Mutating a minibinder against an ANTAR domain-containing protein

The target is an ANTAR domain-containing protein from Intrasporangiaceae, or possibly one domain of it: MSNEQPESGLESQRRFEELSARVAVTQADIAHLHNRLTEAHDRASATDDRADSDRRRIDDLETRADVDRLMLKELYEDGLLSAEHIAQLQDALTSSRKIGAAIGIVMVSRRVSETDAVDILKRASQAANLKLRVIAEEIVYTGDLSTLPPD

The starting design is a minibinder of 80 residues: GDDIEDEFEEDLEEIEEEAGKIKGRAARILKEVVREYRAYDDDDDDDDDDDDLALLAYNLLSLISQVLKVVKQAKKFRNQ

Computed backbone of the complex, before any changes:
């Protein structure tokens, strides 16, 4: 019955662009917040701890699966997500975890940034005309990066 | 002295308050991303849109993870 698509492509792109813009604003706010914490800590401790963003990139990837669980638990306990929202997130989170794992593998194997790893995977998806999650699943299952485009 | 400790405590309180606001905003965006993802899955029409939404969810989860780490660190400092 709902097989008509008069405006779905335009509306979907508008919604995606809106969501992307809000995520970008959130990213900037978090970067600012992290800097504020670092500066406050440096002032209070009278010590200078710096230069740790590259190392944390690898650690973040190793802990993301655990943090996903902790994040959902905390958001649920704070009343920000209901049990229904968590159930609805299950499928989307599964795809995101596979993509995240593939990003980590590319970052380590090719020694590139997260942004570059995402670009490599997106280019592979476009070149093969396969969903990004399909490319990611193959990388996670085989560990073989030979079919990916160069940096 | 005490003024430095008071300022640090106030900084931590402000950081935790801002982190809470960002966490709430990120959770709301995440709910909207999931709703859009399910809409695409039902349509069975454009695979690239599903991938874009999955990447957006991945980025958002990473950002929420960073906010939670800030909150955890701020609470750790306040308990010392």
């Amino acid at each position: 019955m709902s097989n008509e698509q008069p405006e779905s492509g335009l509306e979907s792109q508008r919604r995606f662009e809106e969501l992307s813009a809000r995520v970008a604003v959130t990213q900037a706010d978090i970067a600012h917040l992290h800097n504020r914490l670092t500066e406050a800590h440096d002032r209070a401790s009278a010590t200078d701890d710096r230069a740790d963003s590259d190392r944390r990139r690898i650690d973040d990837l190793e802990t993301r699966a655990d943090v996903d669980r902790l994040m959902l638990k905390e958001l649920y306990e704070d009343g920000l997500l209901s049990a229904e929202h968590i159930a609805q997130l299950q499928d989307a989170l599964t795809s995101s975890r596979k993509i995240g794992a593939a990003i980590g593998i590319v970052m380590v194997s090719r020694r590139v940034s997260e942004t570059d790893a995402v670009d490599i995977l997106k280019r592979a998806s476009q070149a093969a005309n396969l969903k990004l999650r399909v490319i990611a699943e193959e990388i996670v299952y085989t560990g073989d990066l030979s079919t990916l485009p160069p940096d | 002295g005490d003024d430095i400790e008071d300022e640090f405590e106030e900084d931590l309180e402000e950081i935790e308050e801002e982190a809470g606001k960002i966490k709430g905003r990120a959770a709301r965006i995440l709910k909207e991303v999931v709703r859009e993802y399910r809409a695409y899955d039902d349509d069975d029409d454009d695979d690239d849109d599903d991938d874009d939404l999955a990447l957006l969810a991945y980025n958002l989860l990473s950002l929420i993870s960073q906010v939670l780490k800030v909150v955890k660190q701020a609470k750790k400092f306040r308990n010392q």

The binder's two helices lie against a mostly helical site. One long stretch of the target offers hydrophobic Phe16, Leu19, Ile30, Leu33 and Leu37, bordered by Arg15, Arg22 and Arg36. A second surface includes target Met71, Leu81, Leu89 and Leu93, and a third brings together Val118, Lys122 and Leu132. All structures and outcomes here are computed predictions, untested by experiment. Every mutation is in the binder, and each variant is made from the running best and compared with it.

L53F/L55W scores above the starting design and becomes the running best. Binder Leu53 touched only target Phe16, whereas the broader Phe53 also reaches Arg15 and Leu19. Binder Trp55 gives up the leucine's contacts with target Val118, Lys122 and Leu132 and merely grazes Ser96. The wider coverage at position 53 is a plausible source of the gain, though neither mutation is tested alone.

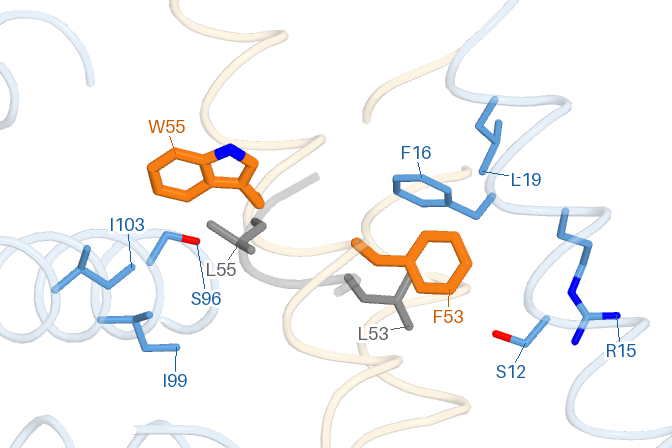
L55W and L53F are shown with old side chains in gray, new ones in orange and target residues, including Arg15, Phe16, Leu19 and Ser96, in blue. Each close-up shows one of several predicted models, with close polar atoms joined by dashes; the description keeps to bonds found in a majority of the models.

E14D/L30I/E32Y/L61E scores below the running best. Binder Glu61 forms a salt bridge with target Arg64, but places a negative charge beside Asp68 and loses the leucine's contact with Leu72. Binder Asp14 and Tyr32 forfeit salt bridges to target Arg36 and Arg22, respectively, while binder Ile30 keeps target Leu89 and adds Leu81. Repulsion and lost charge pairs may both contribute.

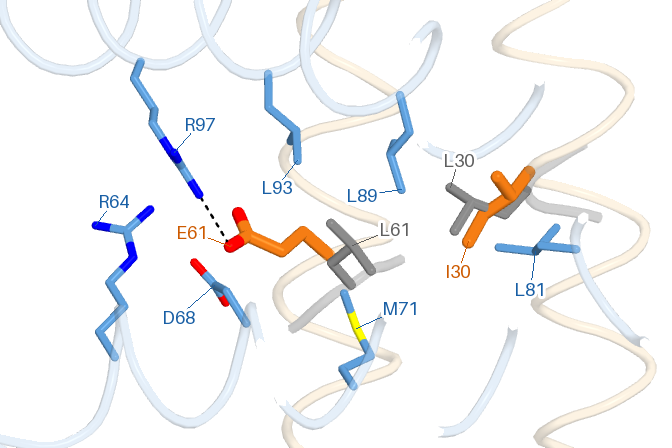
L61E and L30I appear with target Arg64, Asp68, Leu81, Leu89 and Leu93.

By the score, L56Q/L61F is inferior. Binder Leu56 lay across target Phe16, Leu19, Ser20 and Val23, and the polar glutamine retains only Phe16. Binder Phe61 keeps target Leu93 but trades Asp68 and Leu72 for Ala92 and Ser96. Uncovering a hydrophobic patch at position 56 is a likely cost, although the shift at 61 could also matter.

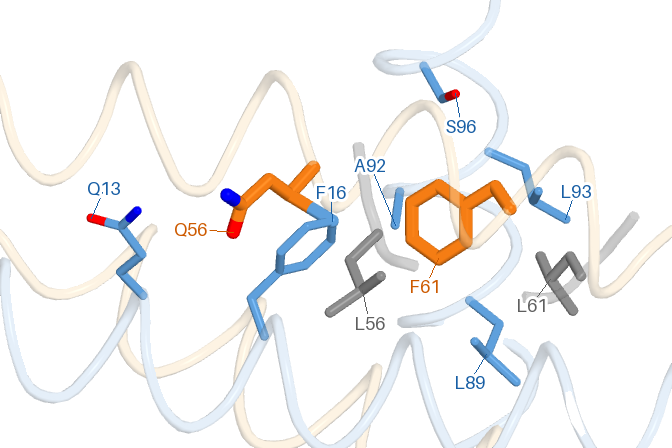
L61F and L56Q are drawn with target Phe16, Ala92, Leu93 and Ser96, with the old binder superimposed on the new pose.

F8P/E14S/F77H scores about level with the running best and is not kept. Binder Pro8 loses the phenylalanine's hold on target Ala40, His41 and Ala44, and binder His77 keeps target His41 but not Leu37. Binder Ser14 meets target Arg36 through a hydrogen bond instead of a salt bridge. This end of the interface appears forgiving.

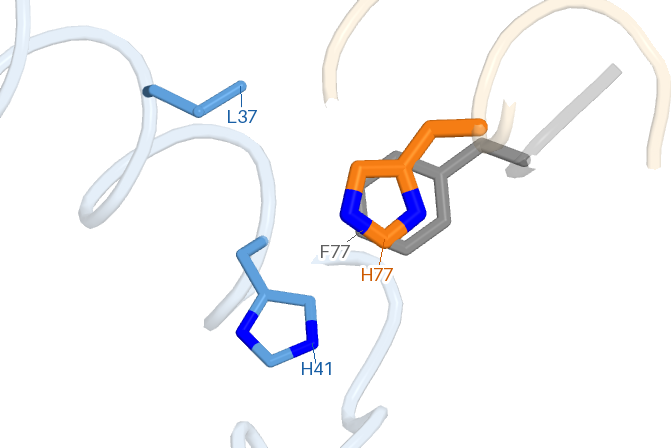
F77H is shown beside target Leu37 and His41.

D11E/V34L/D52L/S65K is superior by the score, and all four mutations are carried forward. Where binder Asp52 touched only target Phe16, Leu52 also reaches Val118, Lys122 and Leu132, a largely nonpolar group that should suit leucine better than a carboxylate. Binder Leu34 adds target His85 to Gln88 and Leu89. Binder Lys65 stays against target Met71 and gains a salt bridge to Asp68, while binder Glu11 pairs with target Arg36 in place of Arg43. The gain cannot be divided among these changes.

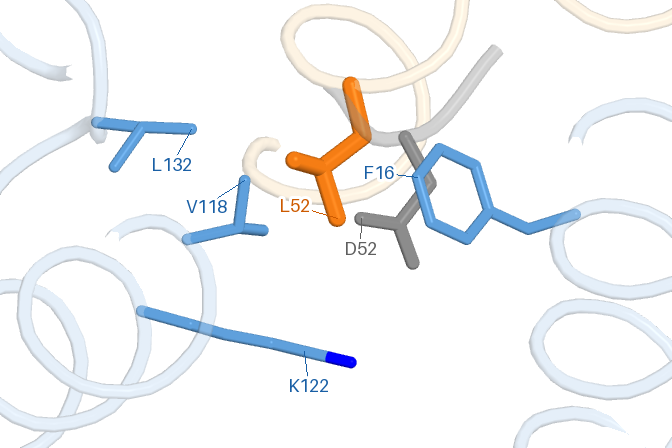
D52L is shown among target Phe16, Val118, Lys122 and Leu132.

With E11N/E14V the score is essentially unchanged, so the running best stands. Both binder glutamates lose their salt bridges to target Arg36. Either those pairs contribute little, as is common for exposed charges, or new bridges from binder Glu7 to target Arg43 and from binder Glu32 to target Arg15 compensate.

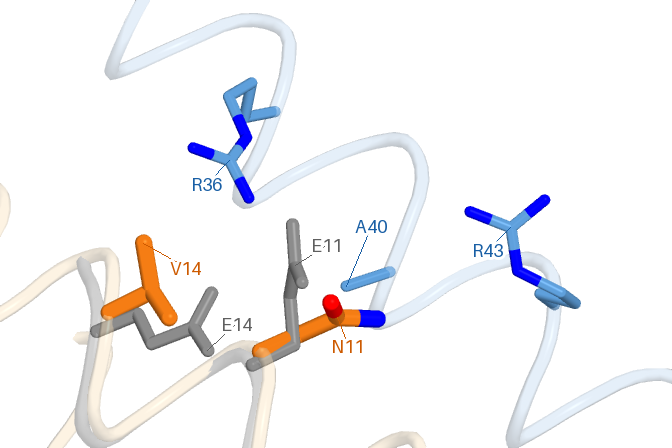
E11N and E14V appear with target Arg36, Ala40 and Arg43.

E36I/D49F/L56Y scores below the running best. Binder Ile36 loses the salt bridge to target Arg15, and binder Phe49 loses the hydrogen bond to target Ser12. Binder Tyr56 keeps the leucine's partners, adds target Val23 and hydrogen-bonds to Ser20. Extra contacts are no guarantee of improvement: the polar losses may outweigh them, or tyrosine may be too bulky here.

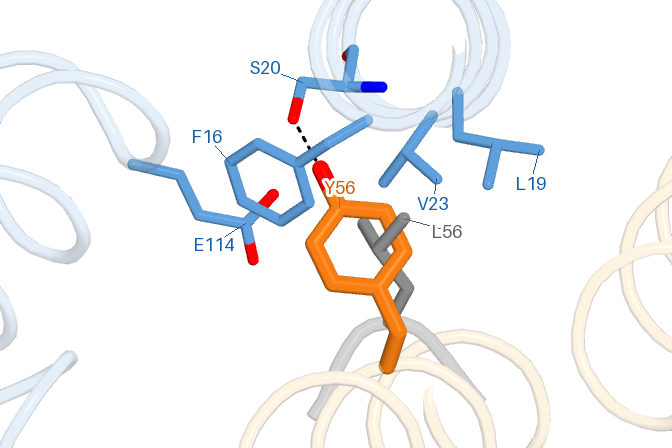
L56Y is drawn with target Phe16, Leu19, Ser20 and Val23.

The variant L34M/F53Y/A54F is inferior by the score. Binder Met34 touches the same residues as the leucine. Binder Tyr53 keeps target Phe16 and hydrogen-bonds to the Ser12 backbone, but leaves Arg15 and Leu19. Binder Phe54 extends from target Ala92 to Gln88 and Leu89, while binder Lys31 slips off target Leu81 and His85. A large ring in place of alanine may be displacing its neighbors.

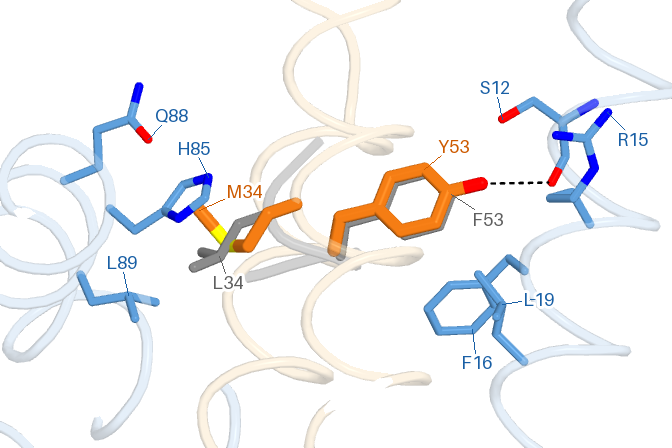
F53Y and L34M are shown with target Ser12, Phe16, His85, Gln88 and Leu89.

I29E/F53Y/A57S/L61Y roughly ties with the running best and is set aside. Binder Tyr61 retains target Met71, Leu72 and Leu93, adds Leu89 and hydrogen-bonds to Asp68. Binder Glu29 gains a hydrogen bond to target Thr26, and binder Ser57 stays as marginal as the alanine. Binder Tyr53 again leaves target Arg15 and Leu19, so gains and losses may cancel.

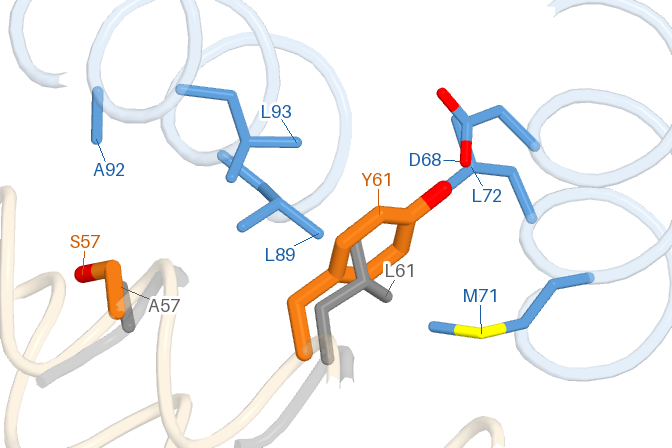
L61Y and A57S appear with target Asp68, Met71, Leu72, Leu89, Ala92 and Leu93.

W55L/L56I/K69Q makes no clear difference to the score and is not adopted. In the model of the running best, binder Trp55 now lies against target Phe16, Ile99, Ile103, Glu114 and Val118, whereas leucine only brushes Val118. Binder Ile56 keeps just target Phe16, and binder Gln69 loses a salt bridge to target Glu62. The contacts do not explain why these losses cost so little. Since isoleucine and glutamine at 56 keep the same partner, polarity may matter more there than reach.

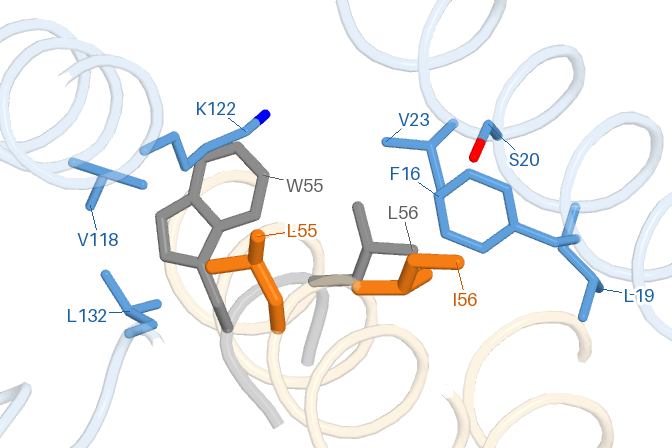
W55L and L56I are drawn with target Phe16, Leu19, Ser20 and Val118.

I22L/A27I/L61F scores above the running best and replaces it. Binder Phe61 holds the leucine's partners, target Met71, Leu72 and Leu93, and adds Asp68 and Leu89. Binder Leu22 adds target Leu33 to Asp29 and Ile30, and binder Ile27 presents a larger side chain to target Leu80. Fuller hydrophobic packing is a reasonable explanation. L61F also appeared in an inferior variant, which suggests that L56Q, or the different surrounding sequence, was responsible there.

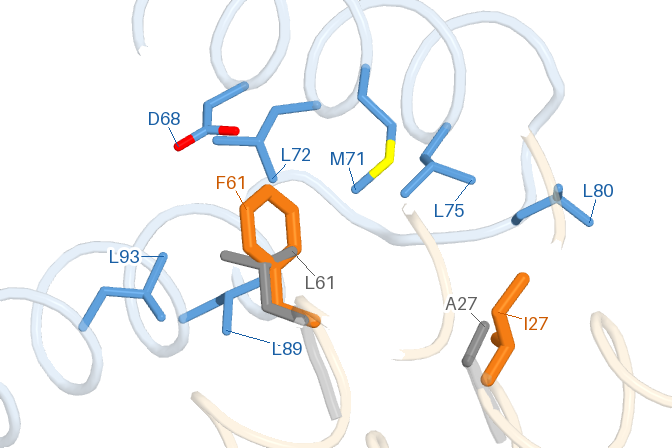
L61F and A27I are shown with target Asp68, Met71, Leu72, Leu80, Leu89 and Leu93.

L30K/L60F/V70I scores far below the new running best. Binder Leu30 rested on target Leu81 and Leu89, and lysine abandons both for Leu80. Binder Phe60 leaves target Val23 for Leu75 and Leu80, while binder Ile70 keeps the valine's partners, target Leu33 and His34. Binder Lys31 also loses its hydrogen bond to the target Leu80 backbone and its contacts with Leu81 and His85. A charge at 30, bulk at 60, or both probably disrupt this hydrophobic region.

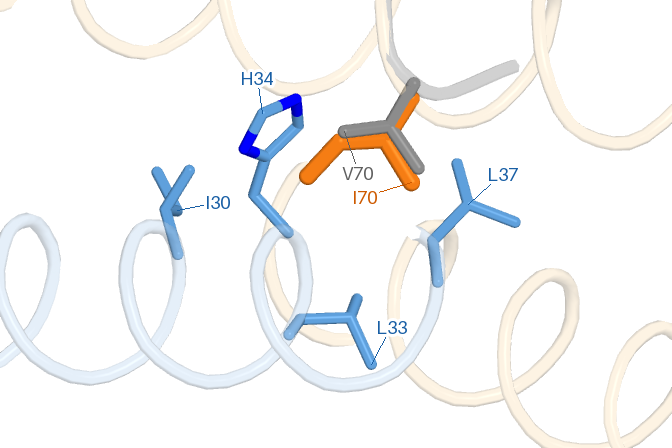
V70I appears with target Ile30, Leu33, His34 and Leu37.

By the score, L34T/L52S is far inferior. Binder Thr34 scarcely reaches target His85, Gln88 and Leu89, all of which the leucine covered. Binder Ser52 keeps target Phe16 but loses Val118, Lys122 and Leu132. These leucines arrived together in a superior variant, and small polar replacements are costly, so at least one seems central to the interface.

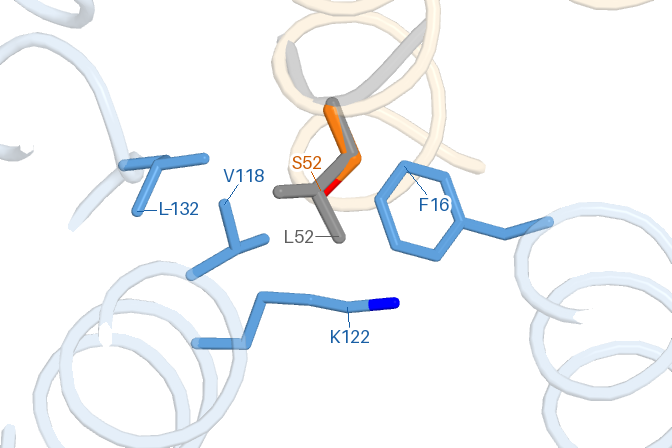
L52S is shown among target Phe16, Val118, Lys122 and Leu132.

D51Y/F61R scores on a par with the running best, which is retained. Binder Tyr51 stays on target Ile99 and Leu132 but loses the aspartate's salt bridge and hydrogen bond to Arg133. Binder Arg61 gives up target Leu72 and Leu89 and forms a salt bridge with Asp68. A complementary charge may substitute for some packing at 61, consistent with the poorer result when glutamate was there.

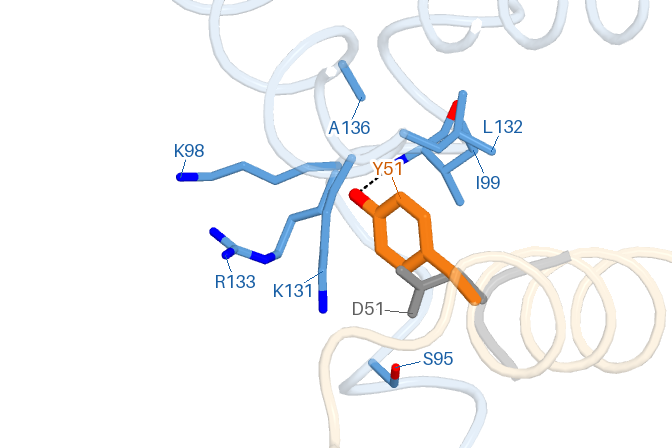
D51Y is drawn with target Ile99, Lys131, Leu132 and Arg133.

I4T/L22N leaves the score about where it was and is not carried forward. Binder Thr4 loses the isoleucine's contact with target Thr47, and binder Asn22 keeps target Ile30 but not Asp29 or Leu33. Tolerance of a polar residue at 22 hints that I22L was not the main source of the earlier gain.

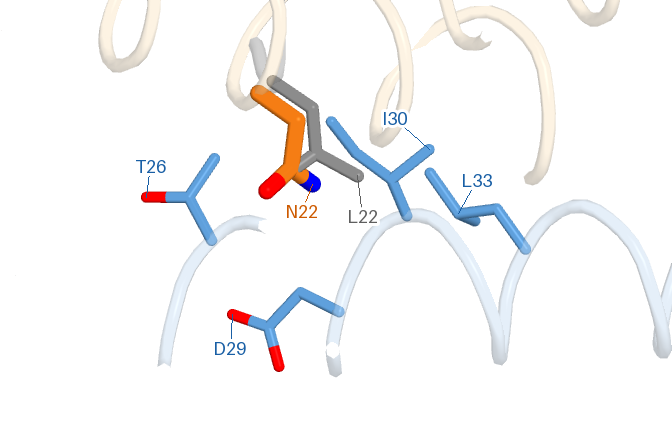
L22N appears with target Thr26, Asp29, Ile30 and Leu33.

R25M/L30F scores below the running best. Binder Met25 loses the arginine's salt bridge to target Asp29 and only skims Thr26. Binder Phe30 still touches target Leu81 and Leu89, but binder Leu34 loses target Leu89, as though crowded out by the ring. Either change could account for the decline.

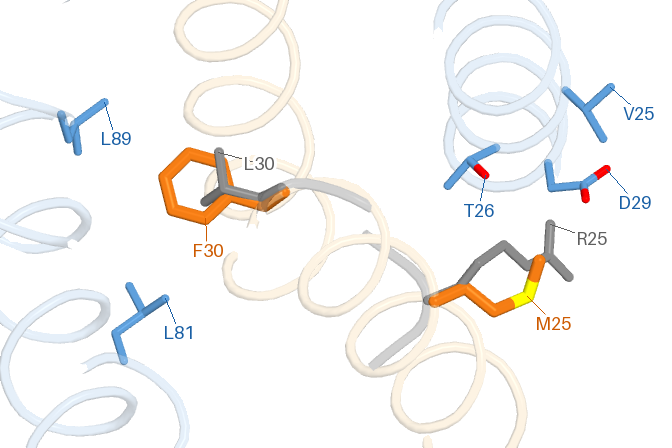
L30F and R25M are shown with target Thr26, Asp29, Leu81 and Leu89.

The best design overall carries D11E/I22L/A27I/V34L/D52L/L53F/L55W/L61F/S65K. It scores far above the starting design, and its interface is predicted with confidence. Its sequence is: GDDIEDEFEEELEEIEEEAGKLKGRAIRILKEVLREYRAYDDDDDDDDDDDLFAWLAYNLFSLIKQVLKVVKQAKKFRNQ

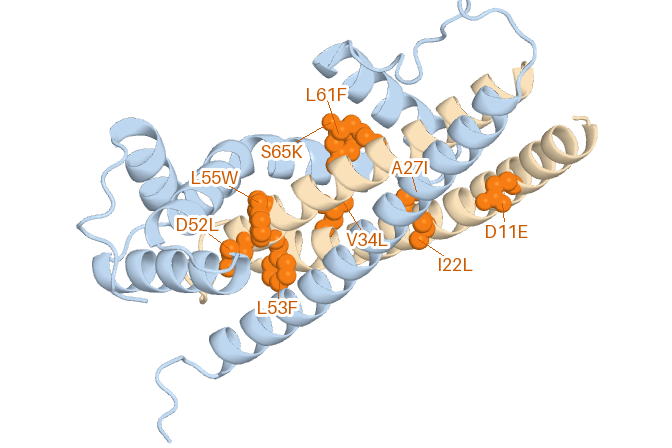
The whole final complex is shown with the target in pale blue, the binder in pale orange and the side chains that differ from the start as orange spheres.

Against this target, the predictions favor hydrophobic side chains of well-matched size in the middle of the interface, although every assignment to a single position is inferred from grouped mutations. The strongest case is for the pair of binder Leu52, against target Phe16, Val118, Lys122 and Leu132, and binder Leu34, against target His85, Gln88 and Leu89. Binder position 30, facing target Leu81 and Leu89, also seems to want leucine, since variants with isoleucine, lysine or phenylalanine all score lower. Along target Phe16 to Val23, the favored binder residues are phenylalanine at 53, an aliphatic side chain at 56 and leucine at 60. Binder position 61 accepts an aromatic ring or arginine, and binder Lys65 supplies a partner for target Asp68.

The predictions argue against small polar residues at binder positions 34 and 52 together, a charge at 30, an acid at 61, glutamine or tyrosine at 56, and possibly large rings at 54 and 60. They lean toward keeping binder Arg25, Glu32, Glu36 and Asp49, whose polar contacts disappear in inferior variants. Binder positions 4, 8, 11, 14, 22 and 77, toward the far end of the target's long helix, appear to leave the most freedom.